Design review: an antibody Fv against a YdhG-like domain-containing protein

The target is a bacterial YdhG-like domain-containing protein.

Target sequence: MTSPAHQAIIDKIDPQKRQEIQQLHDLITSIVPDWEQWETKGIMGWGRYSYQGSSKACSGEWFHIGLSANKTGLSVYIIPSDENGMLPEQAKDKLGVASIGKSCIRTKSITKLNLPELEKLLKQAKSIIDS

Starting Fv: VH: QVQLQHSGGGLEQPGGSLRISCAASGFPYSYGDSSWVRQAPGKGLQWVSTIRASGGSTHYADSVRGRFTVSRDTSKNMVYLQMNSLRVEDTALYYCVKDQPPHDFWGQGTLVTVSS VL: DIQMTQSPATLSVSPGETVTLSCRASQSIDSYLAWYRHKAGQAPMILVSGFLFRASGAPARFSGSGYGTEFTLTITSLQSEDFAVYYCLQDDGNRFTFGQGTKVEVK

Here is the predicted structure of the unmutated complex.
């Protein structure tokens, strides 16, 4: 199911990317159907957690999984970590043609991604949070 | 919530040793990379060292390599900086910094003074 | 190693003004460049994450942009707490590289 908040973002995405974004949205939602869908900073989020700084007014809420698009491509964010760190960077050489940060996977097109590996990471993220 | 509590610090003589530490609390911060950053009086921020969550590799600024050792105890959510062969120029406020998306999270710092 | 050069070194401005601070990398980097405000007696406060998103808790008047070697922080309508030192930070995963800082001071 696509929430109104996510649908509003999808409707504003460049039509040329919209089908690919919908495919990623469907994949993520199929893995975490019970996680809250919300939006922050123009990013479609699944799940919500709070954080608070100890000495600065640096606090807020963030998502466990995120999806966004811009002119140059698509971004998938996977925030949960295990004892070896954040999941995207651990799979750096396995995800196909993408720019891989610690928690972010960027690509120009989903046709360049190793989608089975991405699905594996998304399921790992679910397991970390739901356990 | 996420908290970074510094301990250690104080006054030491050149050539001496000191260990400073940082206790993290809260998920998922304890599994991210940890770094030490310092600021000497009247100077800018200077990176000191990093210990990676992935693989546990350690990295050091040239000015401290061979003298400082960063380590962690994941069971206690602690990060340590062992500072040996201290020099006057190591005098600084030392911050621990840990990854916590959407941004890094900083402790309040601990003062290390190296003086004869 | 990447070198980060900030300009200007010092900026004298009045409250309510809009300013743009610059950070240049010695070689092309992905958008892993964060911006911090550092006020004396406090820990540095992140303003813009390495993905160029404004950090949670950062006021809406801050925005970051850039790619490659050129990065900027824009502050609209300066407030009294914005008179401070600003640092750009490049995180390559293994090490941080800070710029030398830009001091924003009242005219």
């Amino acid at each position: 199911m696509t929430s109104p908040a996510h649908q509003a973002i999808i409707d504003k995405i460049d039509p040329q990317k919209r089908q690919e974004i919908q495919q990623l949205h469907d994949l993520i939602t199929s893995i975490v159907p019970d996680w809250e869908q919300w939006e922050t900073k123009g990013i479609m989020g699944w799940g919500r957690y709070s954080y608070q700084g100890s000495s600065k007014a640096c606090s807020g809420e963030w998502f466990h999984i995120g999806l966004s698009a811009n002119k140059t491509g698509l971004s998938v964010y996977i925030i949960p970590s295990d004892e070896n760190g954040m999941l995207p960077e651990q799979a750096k050489d396995k995800l196909g043609v993408a720019s891989i940060g610690k928690s972010c996977i960027r690509t120009k097109s989903i046709t360049k991604l190793n989608l089975p590996e991405l699905e594996k990471l998304l399921k790992q993220a679910k397991s970390i949070i739901d356990s | 919530q996420v908290q970074l509590q510094h301990s250690g610090g104080g006054l030491e003589q050149p050539g001496g040793s000191l260990r400073i530490s940082c206790a993290a609390s809260g998920f998922p911060y304890s599994y991210g990379d940890s770094s030490w950053v310092r600021q000497a009086p009247g100077k800018g921020l200077q990176w000191v060292s990093t210990i990676r969550a992935s693989g546990g590799s350690t990295h050091y600024a040239d000015s401290v390599r061979g003298r400082f050792t960063v380590s962690r105890d994941t069971s206690k959510n602690m990060v340590y900086l062992q500072m040996n062969s201290l020099r006057v120029e190591d005098t600084a406020l030392y911050y621990c910094v840990k990854d916590q998306p959407p941004h890094d999270f900083w402790g309040q710092g601990t003062l290390v003074t190296v003086s004869s | 190693d990447i070198q980060m050069t900030q300009s200007p070194a010092t900026l004298s401005v009045s409250p309510g003004e809009t300013v743009t601070l610059s950070c240049r990398a010695s070689q092309s980097i992905d958008s892993y460049l964060a911006w911090y405000r550092h006020k004396a007696g406090q820990a540095p406060m992140i303003l813009v994450s390495g993905f160029l998103f404004r950090a949670s808790g950062a006021p809406a008047r801050f925005s970051g942009s850039g790619y490659g070697t050129e990065f900027t922080l824009t502050i609209t309508s300066l407030q009294s707490e914005d008179f401070a030192v600003y640092y750009c930070l490049q995180d390559d995963g293994n090490r941080f590289t800070f710029g030398q800082g830009t001091k924003v001071e009242v005219k």

All structures and outcomes here are computed predictions about the binding interface, not measurements.

The first mutant is H:Y31D/L:F51L (H: and L: mark the binder's heavy and light chains, target residues have no prefix, and each chain is numbered sequentially). In the starting design, H:Y31 rests against D82 and E83, and L:F51 against C104 and R106. The mutant is predicted to be a weaker hit than its parent, the best design so far. H:D31 only grazes S81 and D82, and L:L51 hardly reaches R106. Losing either ring could be responsible, as could adding an acid beside an acidic loop.

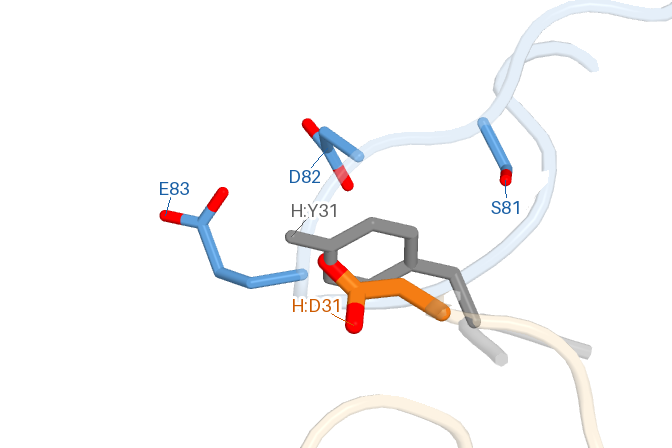
H:Y31D beside S81, D82 and E83, with the old side chain gray, the new one orange and target residues blue. Dashes in these pictures mark polar contacts in a single prediction; the text follows the consensus of the predictions, so the two can differ.

H:Y31H changes only the CDR-H1 tyrosine lying against D82 and E83. According to the prediction, it makes the binder worse at holding the target. The histidine cannot be placed reliably, so its contacts offer no explanation.

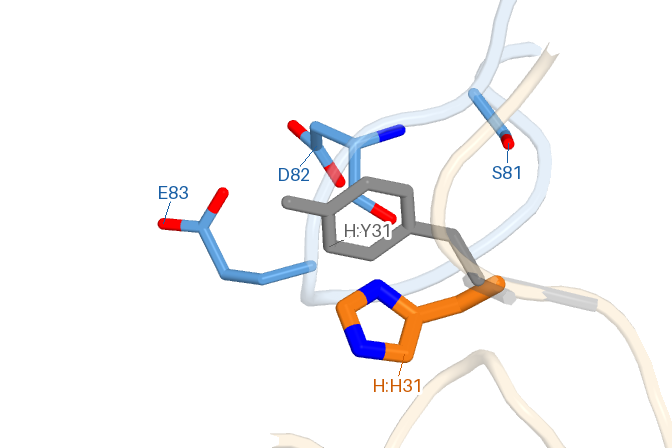
H:Y31H with target residues S81, D82 and E83.

H:D33Y/H:P102F replaces an aspartate that pairs with K102 but sits near the like-charged E89, and a CDR-H3 proline touching Y51 and W62. This variant is expected to bind about equally well, and the parent stays. H:Y33 meets M86 and hydrogen-bonds to E89, while H:F102 reaches W62, Y77 and I79. These gains may offset the lost salt bridge and a lost backbone hydrogen bond from H:P101 to Y49.

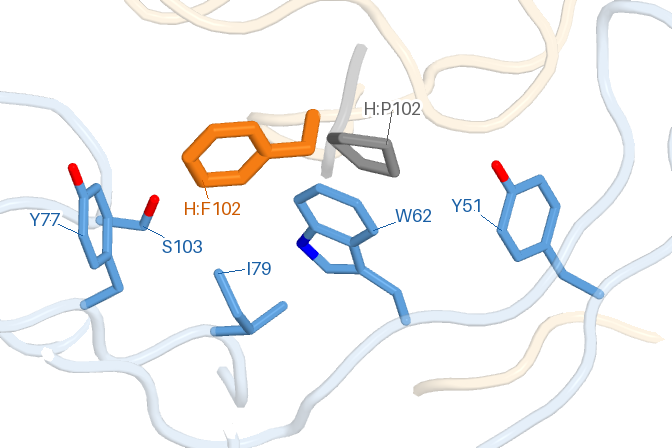
H:P102F among Y51, W62, Y77, I79 and S103.

L:S31D alters a CDR-L1 serine that just brushes R106. Against the target, it makes for a better predicted binder and is carried forward. The aspartate forms a salt bridge with R106, and neighboring L:Y32 gains a hydrogen bond to S99. Giving the arginine an opposite charge is the likely benefit.

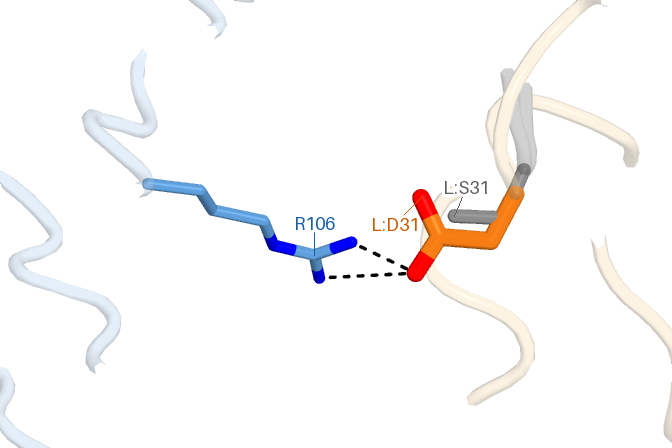
L:S31D next to target R106.

L:D30N removes the charge from the adjacent aspartate, which has only marginal contact with S99 in this parent. In the model, it appears to compromise binding. The asparagine makes a backbone hydrogen bond to R106, but the L:D31 salt bridge and the L:Y32 bond to S99 both disappear, which probably costs more.

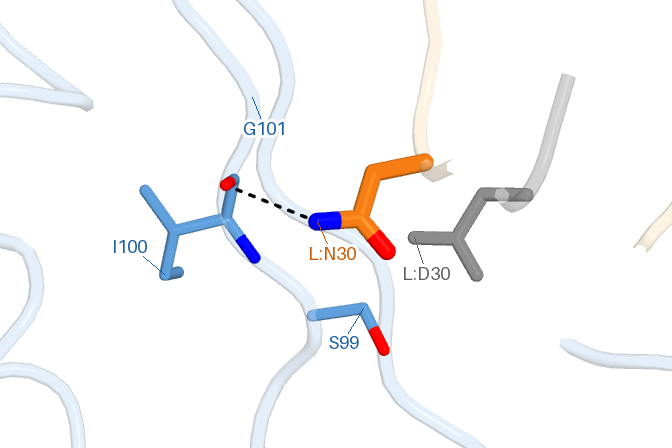
L:D30N near S99, I100 and G101, with the old binder superimposed on the new pose.

H:P102Q replaces the proline seated against Y51 and W62. Compared with the parent, the computed outcome is strongly negative for binding. The glutamine's position is uncertain. Since phenylalanine is tolerated here in a double mutant, this aromatic patch may prefer a nonpolar partner.

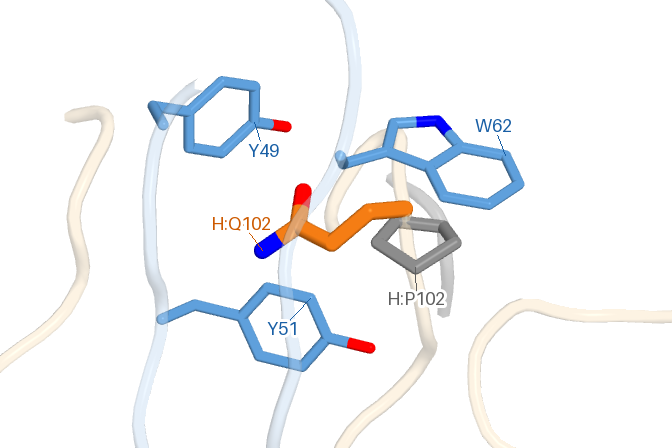
H:P102Q with target residues Y49, Y51 and W62.

L:D31V/L:S56V changes the aspartate paired with R106 and a CDR-L2 serine hydrogen-bonded to Y51. The resulting binder is a weaker predicted hit than the parent. L:V31 finds no lasting contact, L:V56 leans on W62, and the contacts of L:Y32 with S99 and L:F53 with I43 are lost. The new packing apparently cannot repay the missing polar bonds, though neither mutation is tested alone.

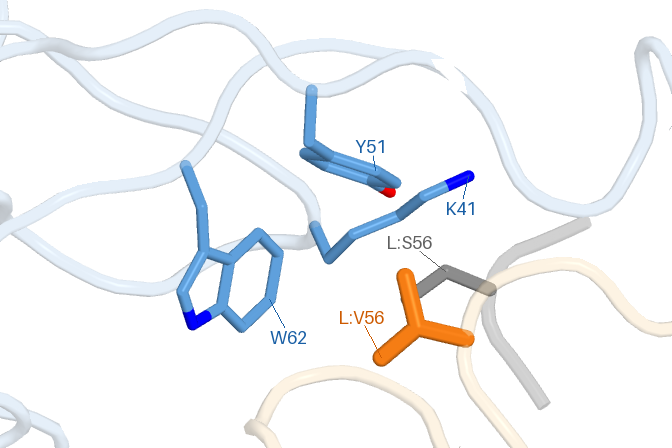
L:S56V near K41, Y51 and W62, with the old binder superimposed on the new pose.

H:S54A/H:D99T alters a CDR-H2 serine, whose backbone bonds to that of N84, and a CDR-H3 aspartate salt-bridged to K102. The prediction makes this binder far better at holding the target, and it becomes the parent. H:A54 rests on N84, while H:T99 only skims K102. Nearby, H:P101 gives up Y49 and I79 and meets K102, and H:H103 gains a hydrogen bond to Y49 and contact with W62. With H:D33 and L:D91 already serving K102, another acid may be dispensable, and removing it may let the loop settle better. The credit, however, belongs to the pair.

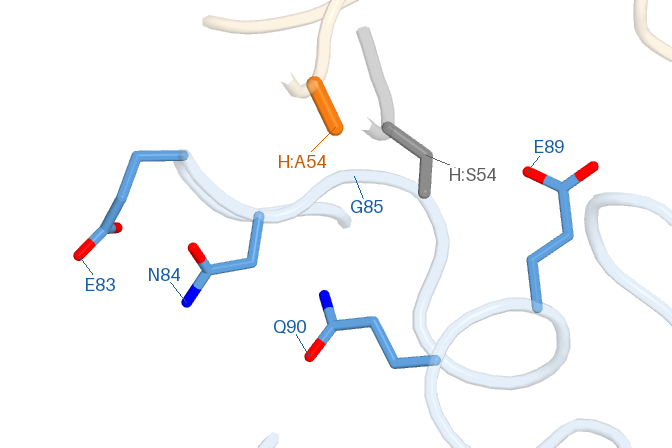
H:S54A beside E83, N84, G85, E89 and Q90.

L:F53A removes a CDR-L2 ring that covers I43 and Y77. The variant is expected to bind the target worse. Alanine makes no consistent contact, and a new touch between L:S56 and W62 seems too little to replace the hydrophobic packing.

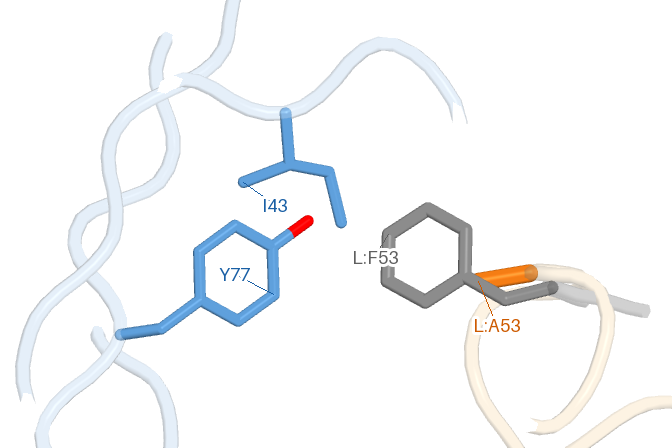
L:F53A with target residues I43 and Y77.

Next comes H:Y29I/H:A54T/L:D31Q. In the parent, H:Y29 nestles among Y49, H64, I79 and P80 and hydrogen-bonds to H64, H:A54 touches N84, and L:D31 pairs with R106. Together the mutations make for a worse binder in the model. Neither H:I29 nor L:Q31 keeps hold of the target. H:T54 hydrogen-bonds to E89 and the M86 backbone and touches Q90, while H:Q100 gains bonds to I79 and S81. The vacated tyrosine site and the lost salt bridge plausibly outweigh these additions.

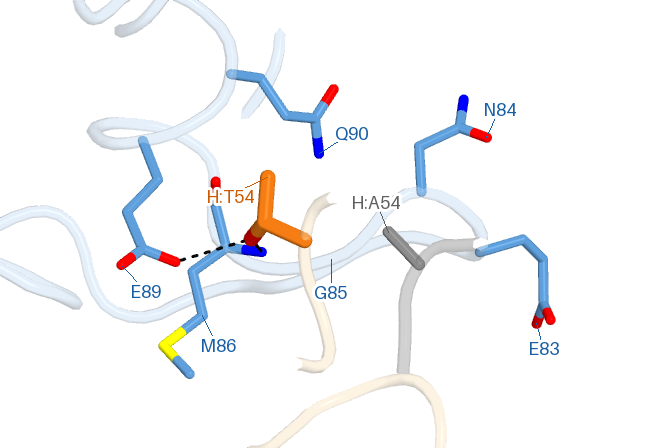
H:A54T beside E83, N84, G85, M86, E89 and Q90.

H:Y31H/L:F53S/L:G93L changes the tyrosine lying along S81 to E83, the ring on I43 and Y77, and a CDR-L3 glycine at the edge of E89 and K102. This binder is predicted to be a far weaker hit than the parent. H:H31 keeps the backbone bond to S81 and the contacts with D82 and E83. L:S53 scarcely reaches Y77, and L:L93 only brushes E89, K92 and K102. Lost packing at L:53 may contribute, but the effects cannot be separated.

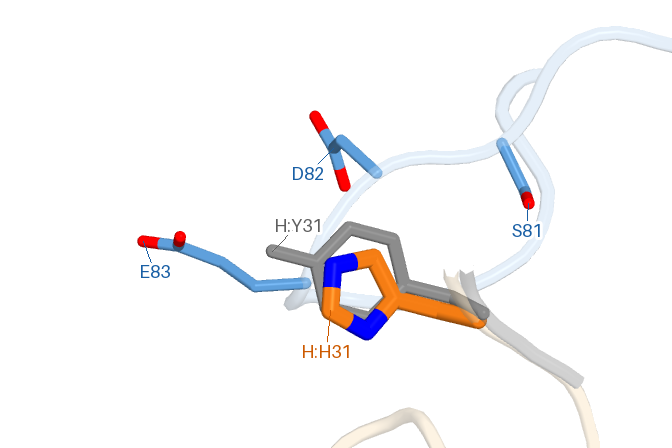
H:Y31H against the target loop of S81, D82 and E83.

L:D30N returns on the present parent, where the aspartate hydrogen-bonds to S99. By the computation it appears neutral for binding, and it is not kept. The asparagine only grazes S99, and H:A54 loses N84. This time the L:D31 salt bridge survives, which may explain why the earlier penalty does not recur.

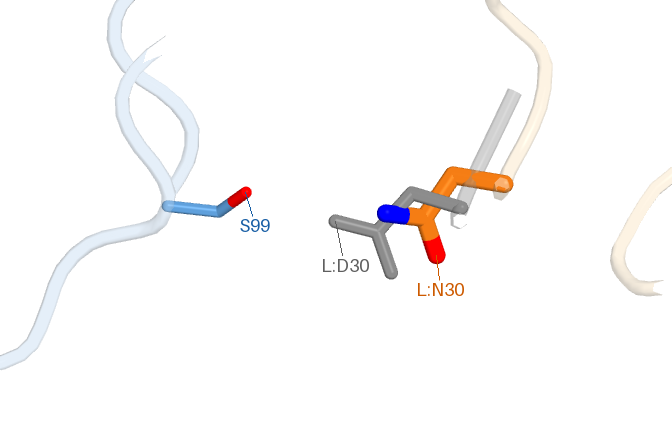
L:D30N next to target S99.

H:H103S/L:G93L replaces the histidine that bonds to Y49 and lies against Y51 and W62, along with the glycine bordering E89 and K102. The computed outcome is sharply negative for binding. H:S103 retains only a faint contact with Y51. L:L93 presses on K102, while H:P101 leaves that lysine and regains its bond to Y49. Serine is probably too small for the aromatic patch, although the leucine may share the blame.

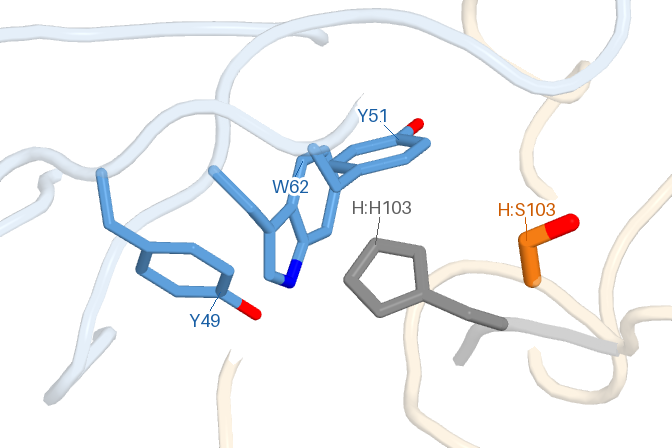
H:H103S among Y49, Y51 and W62.

H:D33G strips away the CDR-H1 side chain that forms a salt bridge with K102. The mutant is a much weaker predicted hit than the parent. Glycine has no stable contact, H:P101 comes off K102, and H:H103 loses its bond to Y49. Unlike the earlier tyrosine, glycine offers nothing in exchange for the charge pair, which may account for the large loss.

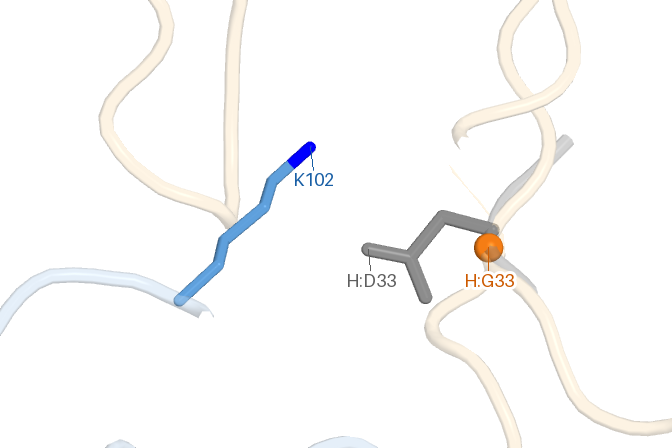
H:D33G next to target K102.

L:L33P/L:F53A/L:F96L changes the ring on I43 and Y77 together with two residues, in CDR-L1 and CDR-L3, that have no regular target contact. According to the prediction, the binder becomes better at holding the target, and all three mutations are kept. L:P33 and L:L96 still make no lasting contact, L:A53 touches K41, and L:F51 shifts from C104 onto W62 and I79. Since L:F53A alone is unfavorable, one or both companions may reshape the loops so that L:F51 makes up for the missing ring.

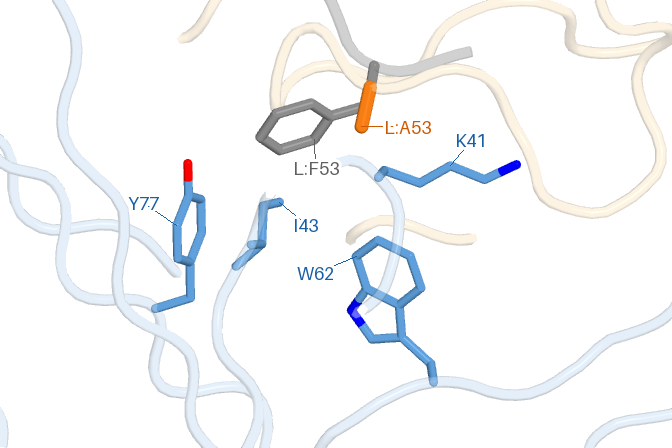
L:F53A near K41, I43, W62 and Y77.

H:Y31L replaces the tyrosine that spans S81, D82 and E83 and bonds through its backbone to S81. The variant is expected to bind far worse. Leucine keeps only a glancing contact with S81, and the L:D31 salt bridge to R106 is lost, although CDR-H3 gains hydrogen bonds to I79, S81 and S103. A branched aliphatic side chain seems a poor substitute for tyrosine's broad ring on this polar loop.

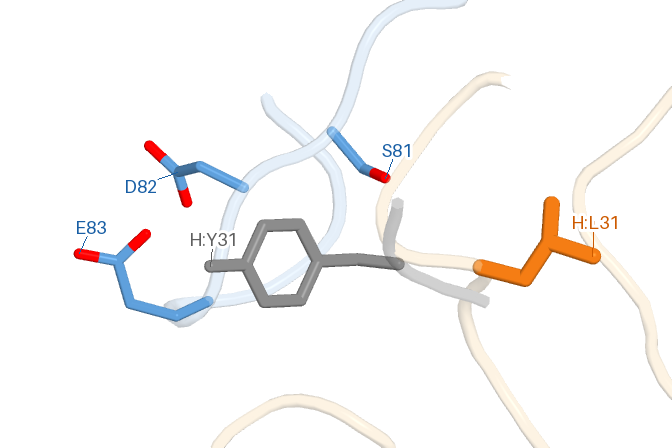
H:Y31L with target residues S81, D82 and E83.

The best design overall carries H:S54A/H:D99T/L:S31D/L:L33P/L:F53A/L:F96L. It is predicted to bind far better than the starting Fv, and its interface is modelled with confidence.

Final Fv: VH: QVQLQHSGGGLEQPGGSLRISCAASGFPYSYGDSSWVRQAPGKGLQWVSTIRAAGGSTHYADSVRGRFTVSRDTSKNMVYLQMNSLRVEDTALYYCVKTQPPHDFWGQGTLVTVSS VL: DIQMTQSPATLSVSPGETVTLSCRASQSIDDYPAWYRHKAGQAPMILVSGFLARASGAPARFSGSGYGTEFTLTITSLQSEDFAVYYCLQDDGNRLTFGQGTKVEVK

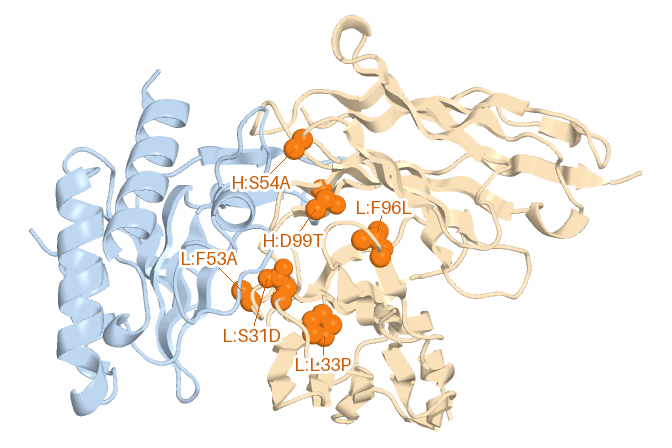
The final complex, with the target pale blue, the binder pale orange and side chains that differ from the start shown as orange spheres.

The predictions favor well-placed acids facing the target's basic residues: H:D33 and L:D91 at K102, and L:D31 at R106. Single mutations support H:D33 and L:D31 directly, whereas L:D91 is untested. Not every salt bridge is needed, since threonine at H:99 is strongly favored together with alanine at H:54. Aspartate remains the safer choice at L:30.

The target's aromatic surface appears to want rings and nonpolar side chains: H:Y29 among Y49, H64, I79 and P80, H:P102 on W62, H:H103 at Y49, Y51 and W62, and L:F51 against W62, Y77 and I79. Apart from H:P102, the evidence for these comes from contacts and combined mutations. Along S81 to E83, the models prefer tyrosine at H:31 over every replacement tried.

The predictions argue against histidine or leucine at H:31, glycine at H:33 and glutamine at H:102. They accept alanine at L:53 in the company of L:L33P/L:F96L but not alone, so those mutations are best carried as a set. Mutants that add hydrogen bonds while giving up the H:Y29 or H:Y31 ring and the R106 salt bridge are still predicted to bind worse.